Designing a nanobody against a Prolixibacteraceae protein

A lone phenylalanine sits in a largely helical site on this target, a putative transcriptional regulator from Prolixibacteraceae. Leucines and isoleucines share the surface with it, along with acidic and basic side chains.

The target sequence, which may be one domain of the protein: MKTVTHEEVLDRIIGEQGTTERIAFESELKADILAHQFKELRKRKNLTQEQLAEKTGIKKGQISRIENGKYNLTLATISKIATALGAKVNFELQPVLDN

The starting nanobody: EVQLLESGGGLVQAGDSLRLSCAASGRTSGIIFMGWFRQAPGKEREFVAAIFWSNGSKYYADSVKGRFTISRDNAKNTVYLQMNSLKPEDTAIYYCAAVQYDFSGNPQEPELEVYWGQGTQVTVSS

Here is the predicted structure of the unmutated complex.
């Protein structure tokens, strides 16, 4: 079997970079990465989901859904969780030069 | 690392059904997709079906839409492929695939990796 990269697998499943489907998928993927990063940071601080819920004011059930990528995250929610975990999140808009 | 174990292949006649299973074990956190590819003799491996792990979105190759159904069991980290109305053209080795984050190297820049099962033979006779 020929070796296949993750980009080639995603190209075959979703479509190539720049297509509407791929852009939507990449947005969901970024949210999923963030959810997993929150889970990893929480574990490193030895916090339970309930303890993180207390620190953020977010219900434990919502923490669970967030960490499993099952919830749309607002910037406010991202900031609350990141602050509780001792992390900083930066956003930067970059112009698209070739319109 | 994740380990993938396929089962359910076999020899059937055209029009029959089969159900494939793929169980993930070992490091199962960070799975983005699980799904199926297939490879017929003398042909390149082709996409069959996949399911996005977080929200359950399903994707199918045009050649199997309406005949194959992908599903998952979250509690068992297992994906299933229900194959109905099988045709001789479906004859292939079916490989389970997973795309997964690897946080072990650099947690700030997790790597995406593709993992494959050993394959299970599906043969459809006319």

All structures and outcomes here were computed, so every effect on binding is a prediction and none an experimental finding. Numbering runs sequentially along each chain and follows no antibody scheme. Substitutions were always in the nanobody, and each round was built on and compared with the best design so far.

Round 1. Asn55Thr changed a CDR2 residue that hydrogen-bonded to the target's Glu28. Predicted affinity rose, and the substitution was kept. Threonine preserved the bond while the pose shifted, bringing the nanobody's Ile32 against the target's Asp32 and moving its Phe33 off the target's Leu10 and Ile13. The benefit may have come from this reseating, since the local contact was unchanged.

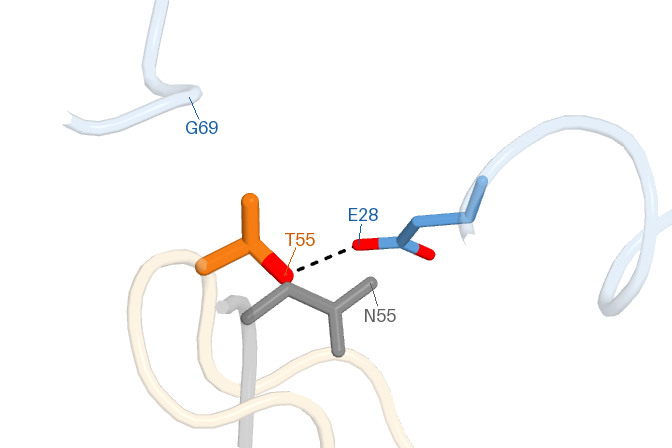
Asn55Thr near the target's Glu28 and Gly69, with the old side chain gray, the new one orange and target residues blue. In every panel, a dashed line is a polar contact in that particular model; the text counts only contacts that most of the models share.

Round 2. Phe52Tyr added a hydroxyl to a CDR2 ring that lay against the target's Phe25, Glu28 and Leu29. Predicted affinity was essentially unchanged, and phenylalanine stayed. In a shifted pose, tyrosine hydrogen-bonded to the target's Asp32 but left Leu29, perhaps trading one useful contact for another.

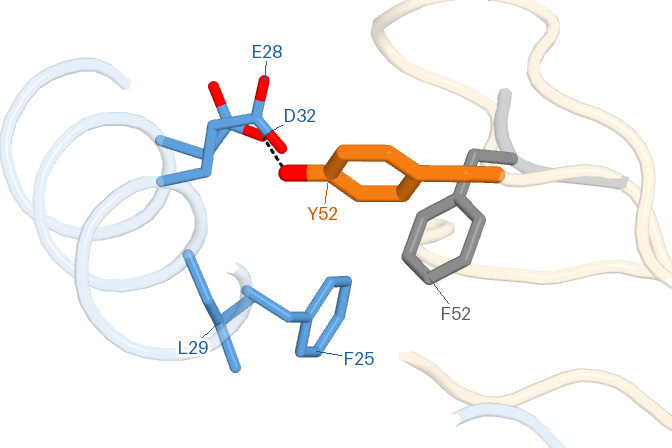
Phe52Tyr with the target's Phe25, Glu28, Leu29 and Asp32, the old nanobody laid onto the new pose.

Round 3. Tyr59Asn and Phe103Tyr came together. In CDR2, Tyr59 had touched the target's Glu21, Ala24 and Phe25 and hydrogen-bonded to Glu28. In CDR3, Phe103 had rested on the target's His36 and Glu40, its backbone bonded to Arg44. The pair was far less likely to bind, by the model, and was dropped. No reliable pose emerged. Losing the broad ring at 59 is a plausible cause, but the two effects could not be separated.

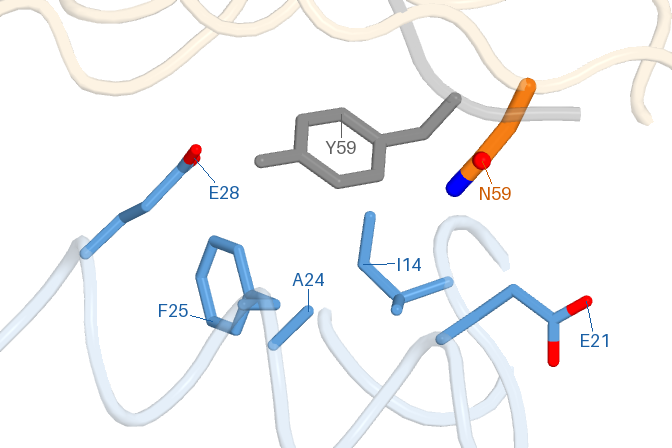
Tyr59Asn with the target's Ile14, Glu21, Ala24, Phe25 and Glu28.

Round 4. Leu112Ile altered a CDR3 residue that touched the target's His6, Val9 and Ile33 and shared a backbone hydrogen bond with Val4. The prediction came out level, so leucine remained. Isoleucine held that bond and lay along the target's Val4, Thr5, His6 and Val9. Either greasy side chain seemed adequate, even though the backbone bond from the nanobody's Phe103 to the target's Arg44 disappeared.

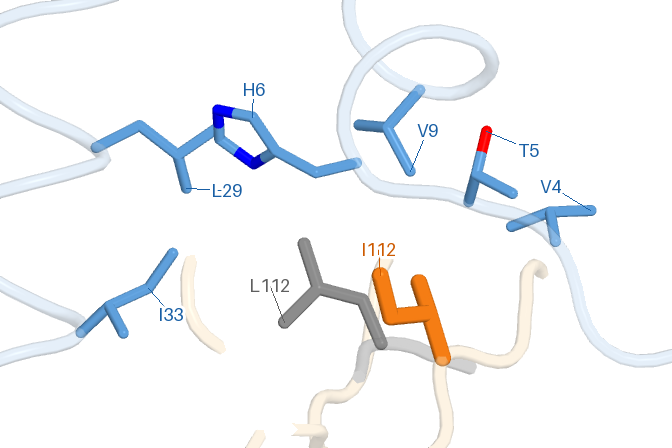
Leu112Ile with the target's Val4, Thr5, His6, Val9, Leu29 and Ile33.

Round 5. Ile32Leu rearranged a CDR1 side chain that sat against the target's Leu29 and Asp32. This was a better predicted binder and became the best design so far. Leucine retained both contacts and also reached the target's His36. Branching one carbon farther from the backbone may have fitted it better to the helix.

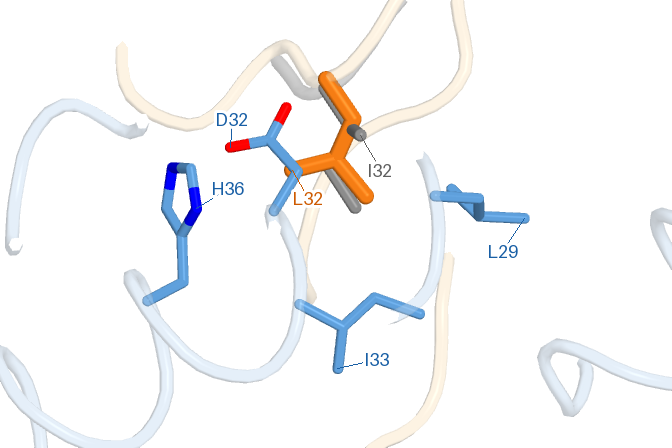
Ile32Leu with the target's Leu29, Asp32, Ile33 and His36.

Round 6. Phe52Trp and Val99Ile enlarged two residues. Phe52 had contacted the target's Phe25, Glu28 and Leu29, while Val99 in CDR3 only grazed Val9. Predicted affinity was higher, and both were carried forward. The pose moved, with tryptophan on the target's Phe25 and Glu28 and isoleucine against Val9 and Leu10, while the nanobody's Leu32 kept only Leu29. Fuller hydrophobic packing may have helped, though this round alone could credit neither substitution.

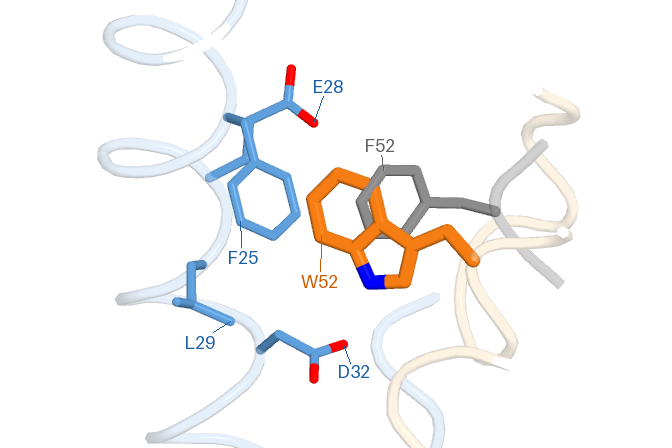
Phe52Trp with the target's Phe25, Glu28, Leu29 and Asp32.

Round 7. Phe33Asp put an acid in CDR1 where a ring had nestled among the target's Leu10, Ile13 and Phe25. Predicted affinity fell sharply, and the design was discarded. The model could not place the nanobody with confidence. A short, charged side chain would probably leave this oily patch unfilled and be costly to bury.

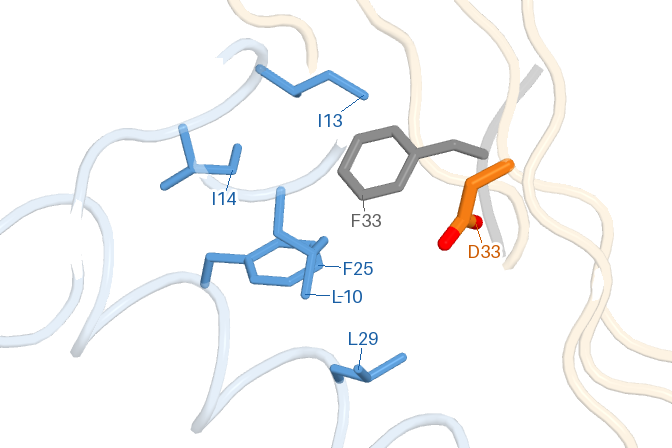
Phe33Asp with the target's Leu10, Ile13, Ile14, Phe25 and Leu29.

Round 8. Phe33Glu tried a longer acid in place of the same ring, which had touched the target's Leu10, Ile13 and Phe25. It came out far behind in the prediction, so phenylalanine stayed. Again there was no dependable pose, suggesting that extra reach could not make up for a charge among hydrophobic neighbors.

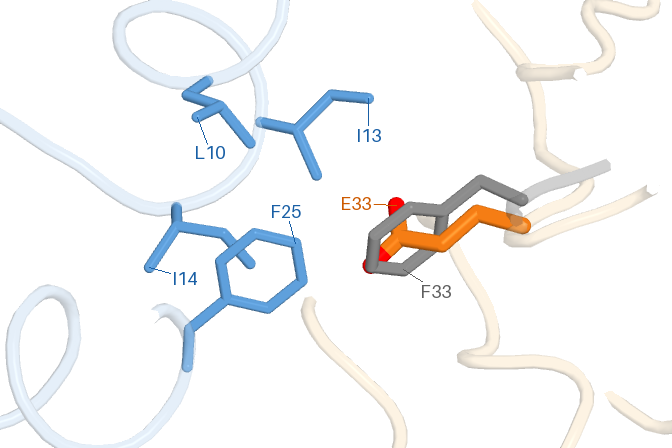
Phe33Glu with the target's Leu10, Ile13, Ile14 and Phe25.

Round 9. Tyr101Leu replaced a CDR3 residue that hydrogen-bonded to the target's Asp32 and leaned on Ile33 and His36. Predicted affinity held steady, and the substitution was not adopted. Leucine maintained both packing contacts, while the nanobody's Trp52 picked up a bond to Asp32. The tyrosine hydroxyl appeared dispensable, perhaps because another donor could step in.

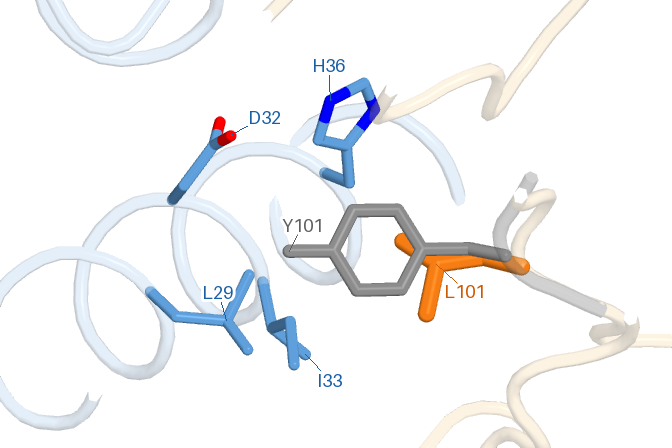
Tyr101Leu with the target's Leu29, Asp32, Ile33 and His36.

Round 10. Ser54Arg was paired with Phe103Trp. Ser54 in CDR2 had hydrogen-bonded to the target's Asp32, and Phe103 had covered His36, Gln37 and Glu40, with a backbone bond to Arg44. The result was a much poorer predicted binder and was set aside. Arginine formed a salt bridge with the target's Asp32 and bonded to the backbone of Asn68. Tryptophan hydrogen-bonded to His36 but lost Glu40 and Arg44. The added bulk may have unsettled the loops, with either substitution a possible cause.

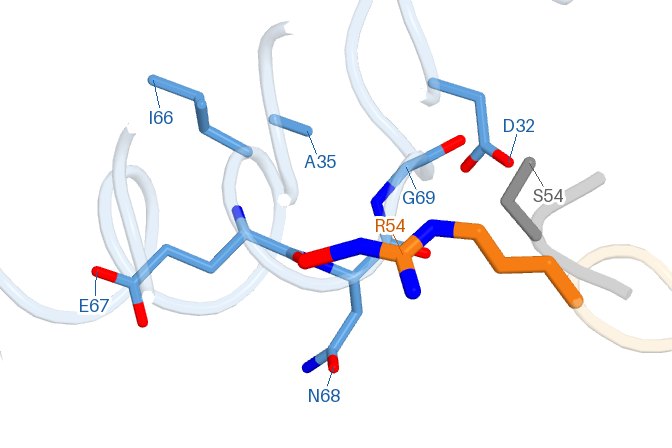
Ser54Arg with the target's Asp32, Ala35, Asn68 and Gly69.

Round 11. Pro107Asp changed a CDR3 proline that rested against the target's Arg44 and made a backbone hydrogen bond to Gln37. Predicted affinity was lower, so proline was retained. Aspartate gained a salt bridge with Arg44, but the Gln37 bond vanished. An exposed charge pair may have been worth less than the loop shape that proline supported.

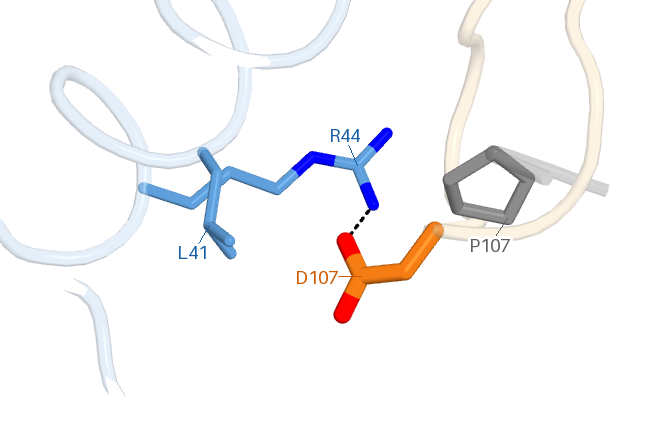
Pro107Asp with the target's Leu41 and Arg44.

Round 12. Gly30Asn came with Trp52Phe. Gly30 in CDR1 had only brushed the target's His36, and Trp52 had lain on Phe25 and Glu28. The design was about as likely to bind, by the model, and neither substitution was kept. Asparagine hydrogen-bonded to the target's His36 and Glu40, while phenylalanine held the old contacts and added Asp32. The new bonds may simply have replaced bonds to water.

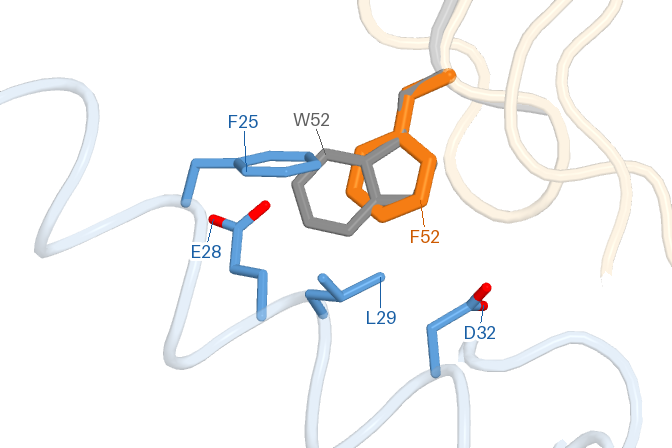
Trp52Phe, from the paired design, with the target's Phe25, Glu28, Leu29 and Asp32.

Round 13. Trp52Phe was then made alone, replacing the ring that met the target's Phe25 and Glu28. Predicted affinity stayed about the same, and tryptophan remained. Phenylalanine again touched both residues and Asp32. With the two rings interchangeable here, Val99Ile was the likelier source of the gain in round 6, and Gly30Asn seemed to have added little in round 12.

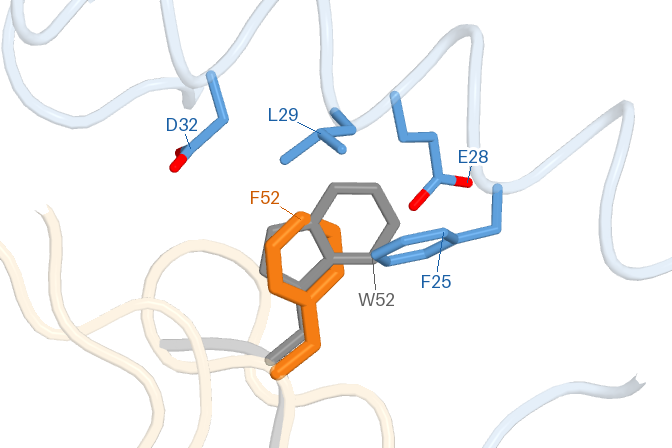
Trp52Phe alone, with the target's Phe25, Glu28, Leu29 and Asp32.

Round 14. Phe33Leu and Pro107Lys were combined. Phe33 had spanned the target's Leu10, Ile13 and Phe25, and Pro107 had touched Arg44 and bonded through its backbone to Gln37. Predicted affinity fell a long way, and both were dropped. Leucine reached only the target's Ile13, and lysine found no lasting partner. A poorly filled patch, a positive charge near Arg44, or both could have been responsible.

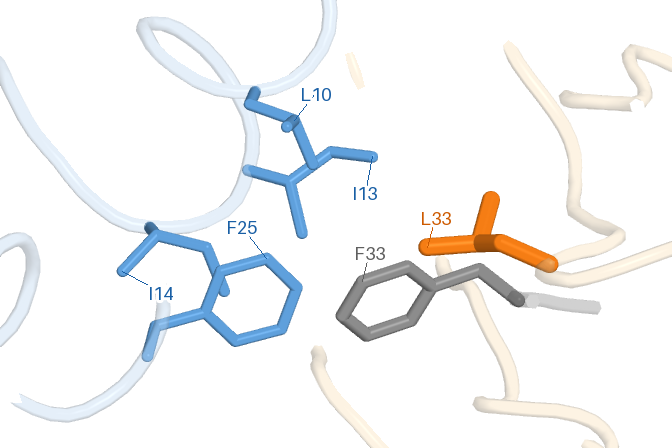
Phe33Leu with the target's Leu10, Ile13, Ile14 and Phe25.

Round 15. Trp52Arg put a flexible, positive side chain where the ring had met the target's Phe25 and Glu28. This design was far less likely to bind, by the model, and went no further. Arginine still touched Phe25 and made salt bridges with the target's Glu28 and Asp32. However, the nanobody's Ser54 lost its bond to Asp32, and its Phe103 lost Glu40 and Arg44. Charge pairing apparently could not replace aromatic packing.

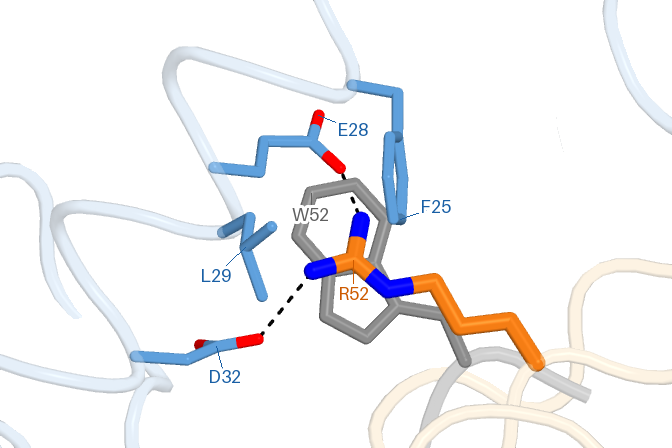
Trp52Arg with the target's Phe25, Glu28, Leu29 and Asp32.

Round 16. Phe103Ile removed the ring lying along the target's His36, Gln37 and Glu40, at a residue whose backbone bonded to Arg44. Predicted affinity was much lower, so phenylalanine stayed. Isoleucine touched only Glu40, and the Arg44 bond was gone, which suggested that this part of CDR3 had lost its hold on the helix.

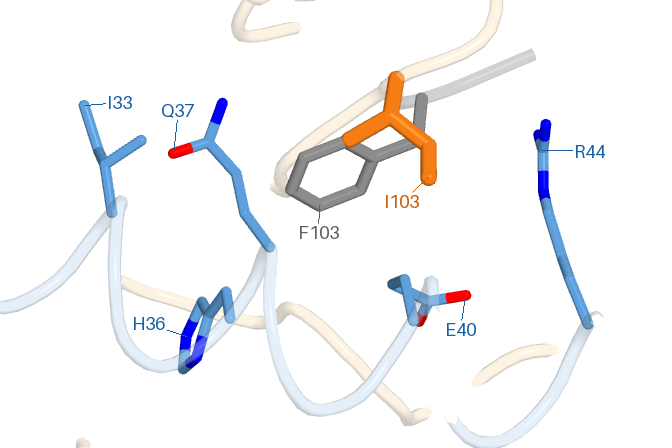
Phe103Ile with the target's Ile33, His36, Gln37, Glu40 and Arg44.

Round 17. Phe103Thr placed a small polar residue at the same spot, previously in contact with the target's His36, Gln37, Glu40 and Arg44. It came out roughly even in the prediction and was not carried forward. Threonine also packed only against Glu40, but it preserved the backbone bond to Arg44, and the nanobody's Gly105 added another. These bonds may have compensated for the missing ring, as isoleucine had neither.

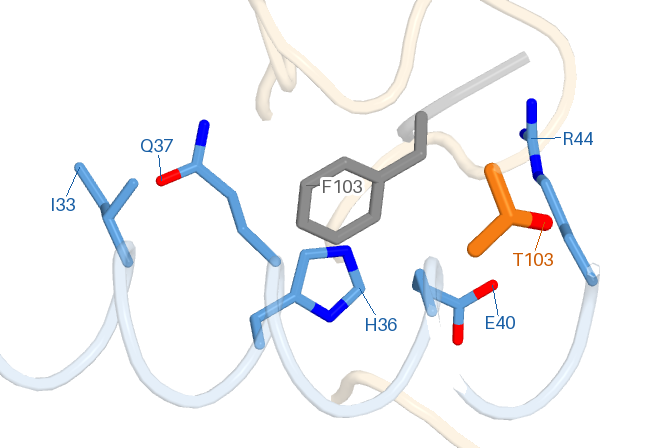
Phe103Thr with the target's Ile33, His36, Gln37, Glu40 and Arg44.

Round 18. Ile31Lys accompanied Val114Gln. Ile31 in CDR1 had hardly reached the target's His36, while Val114 in CDR3 had sat against His6 and Val9. The pair came out far behind in the prediction and was discarded. In a shifted pose, lysine formed a salt bridge with the target's Asp32, but glutamine made no stable contact. Two framework residues, Phe37 and Arg45, also left the target's Val9 and Met1, respectively. Lost packing near the target's N-terminus may explain the drop, though neither substitution was tested alone.

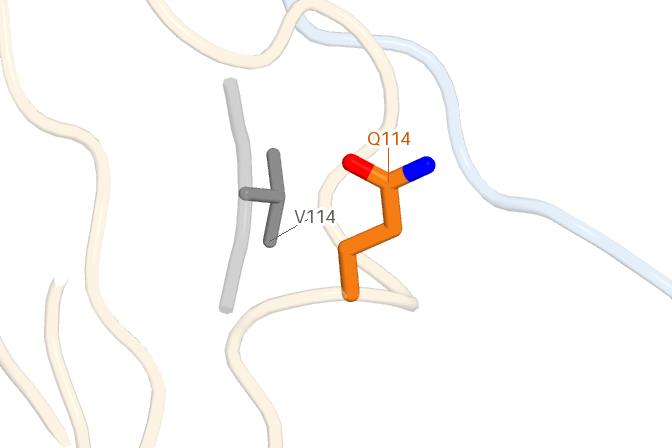
Val114Gln, with the old nanobody laid onto the new pose and no target residue close enough to draw.

Round 19. Trp52Tyr exchanged the ring against the target's Phe25 and Glu28 for a smaller one bearing a hydroxyl. It was a poorer predicted binder, and tryptophan was kept. Tyrosine hydrogen-bonded to the target's Asp32 but lost Glu28. In round 2 it had retained Glu28 and made no difference, so its fit probably depended on the surrounding pose.

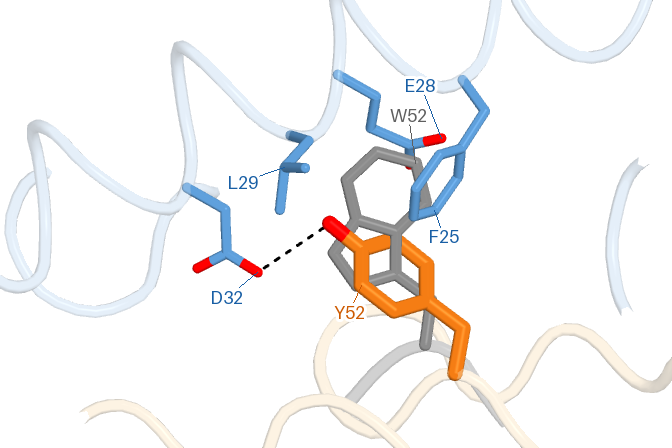
Trp52Tyr with the target's Phe25, Glu28, Leu29 and Asp32.

The best design overall came from round 6 and carried Ile32Leu, Phe52Trp, Asn55Thr and Val99Ile. It was a far better predicted binder than the starting nanobody, although the model was only moderately confident in its interface.

Its sequence: EVQLLESGGGLVQAGDSLRLSCAASGRTSGILFMGWFRQAPGKEREFVAAIWWSTGSKYYADSVKGRFTISRDNAKNTVYLQMNSLKPEDTAIYYCAAIQYDFSGNPQEPELEVYWGQGTQVTVSS

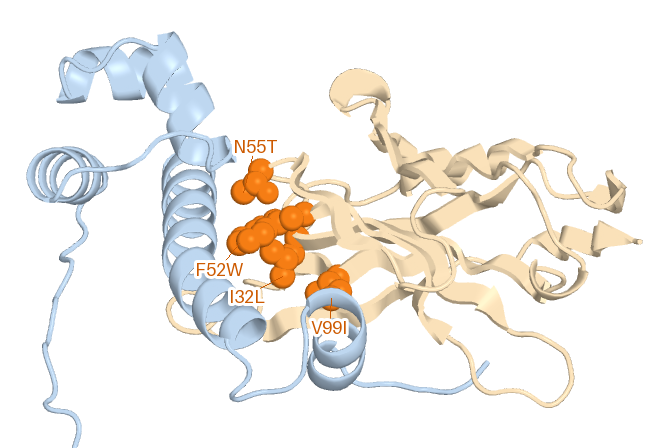
The whole final complex, with the target pale blue, the nanobody pale orange and side chains that differ from the start as orange spheres.

The predictions favor a binder that covers the target's hydrophobic patch at Val9, Leu10, Ile13 and Phe25. In the nanobody, that meant phenylalanine at 33, isoleucine at 99 and tryptophan or phenylalanine at 52, supported by Phe37, Phe47 and Tyr59. Leucine was preferred at 32, against the target's Leu29, and threonine at 55, for less clear reasons.

Along CDR3, the predictions favor hydrophobic packing at 101, 112 and 114, proline at 107, and phenylalanine or threonine at 103, both of which kept a backbone bond to the target's Arg44. They weigh against acids at 33, arginine at 52 and isoleucine at 103, and against giving up close packing for charge pairs. Every design with a substitution that made a new salt bridge to the target's Glu28, Asp32 or Arg44 had lower predicted affinity.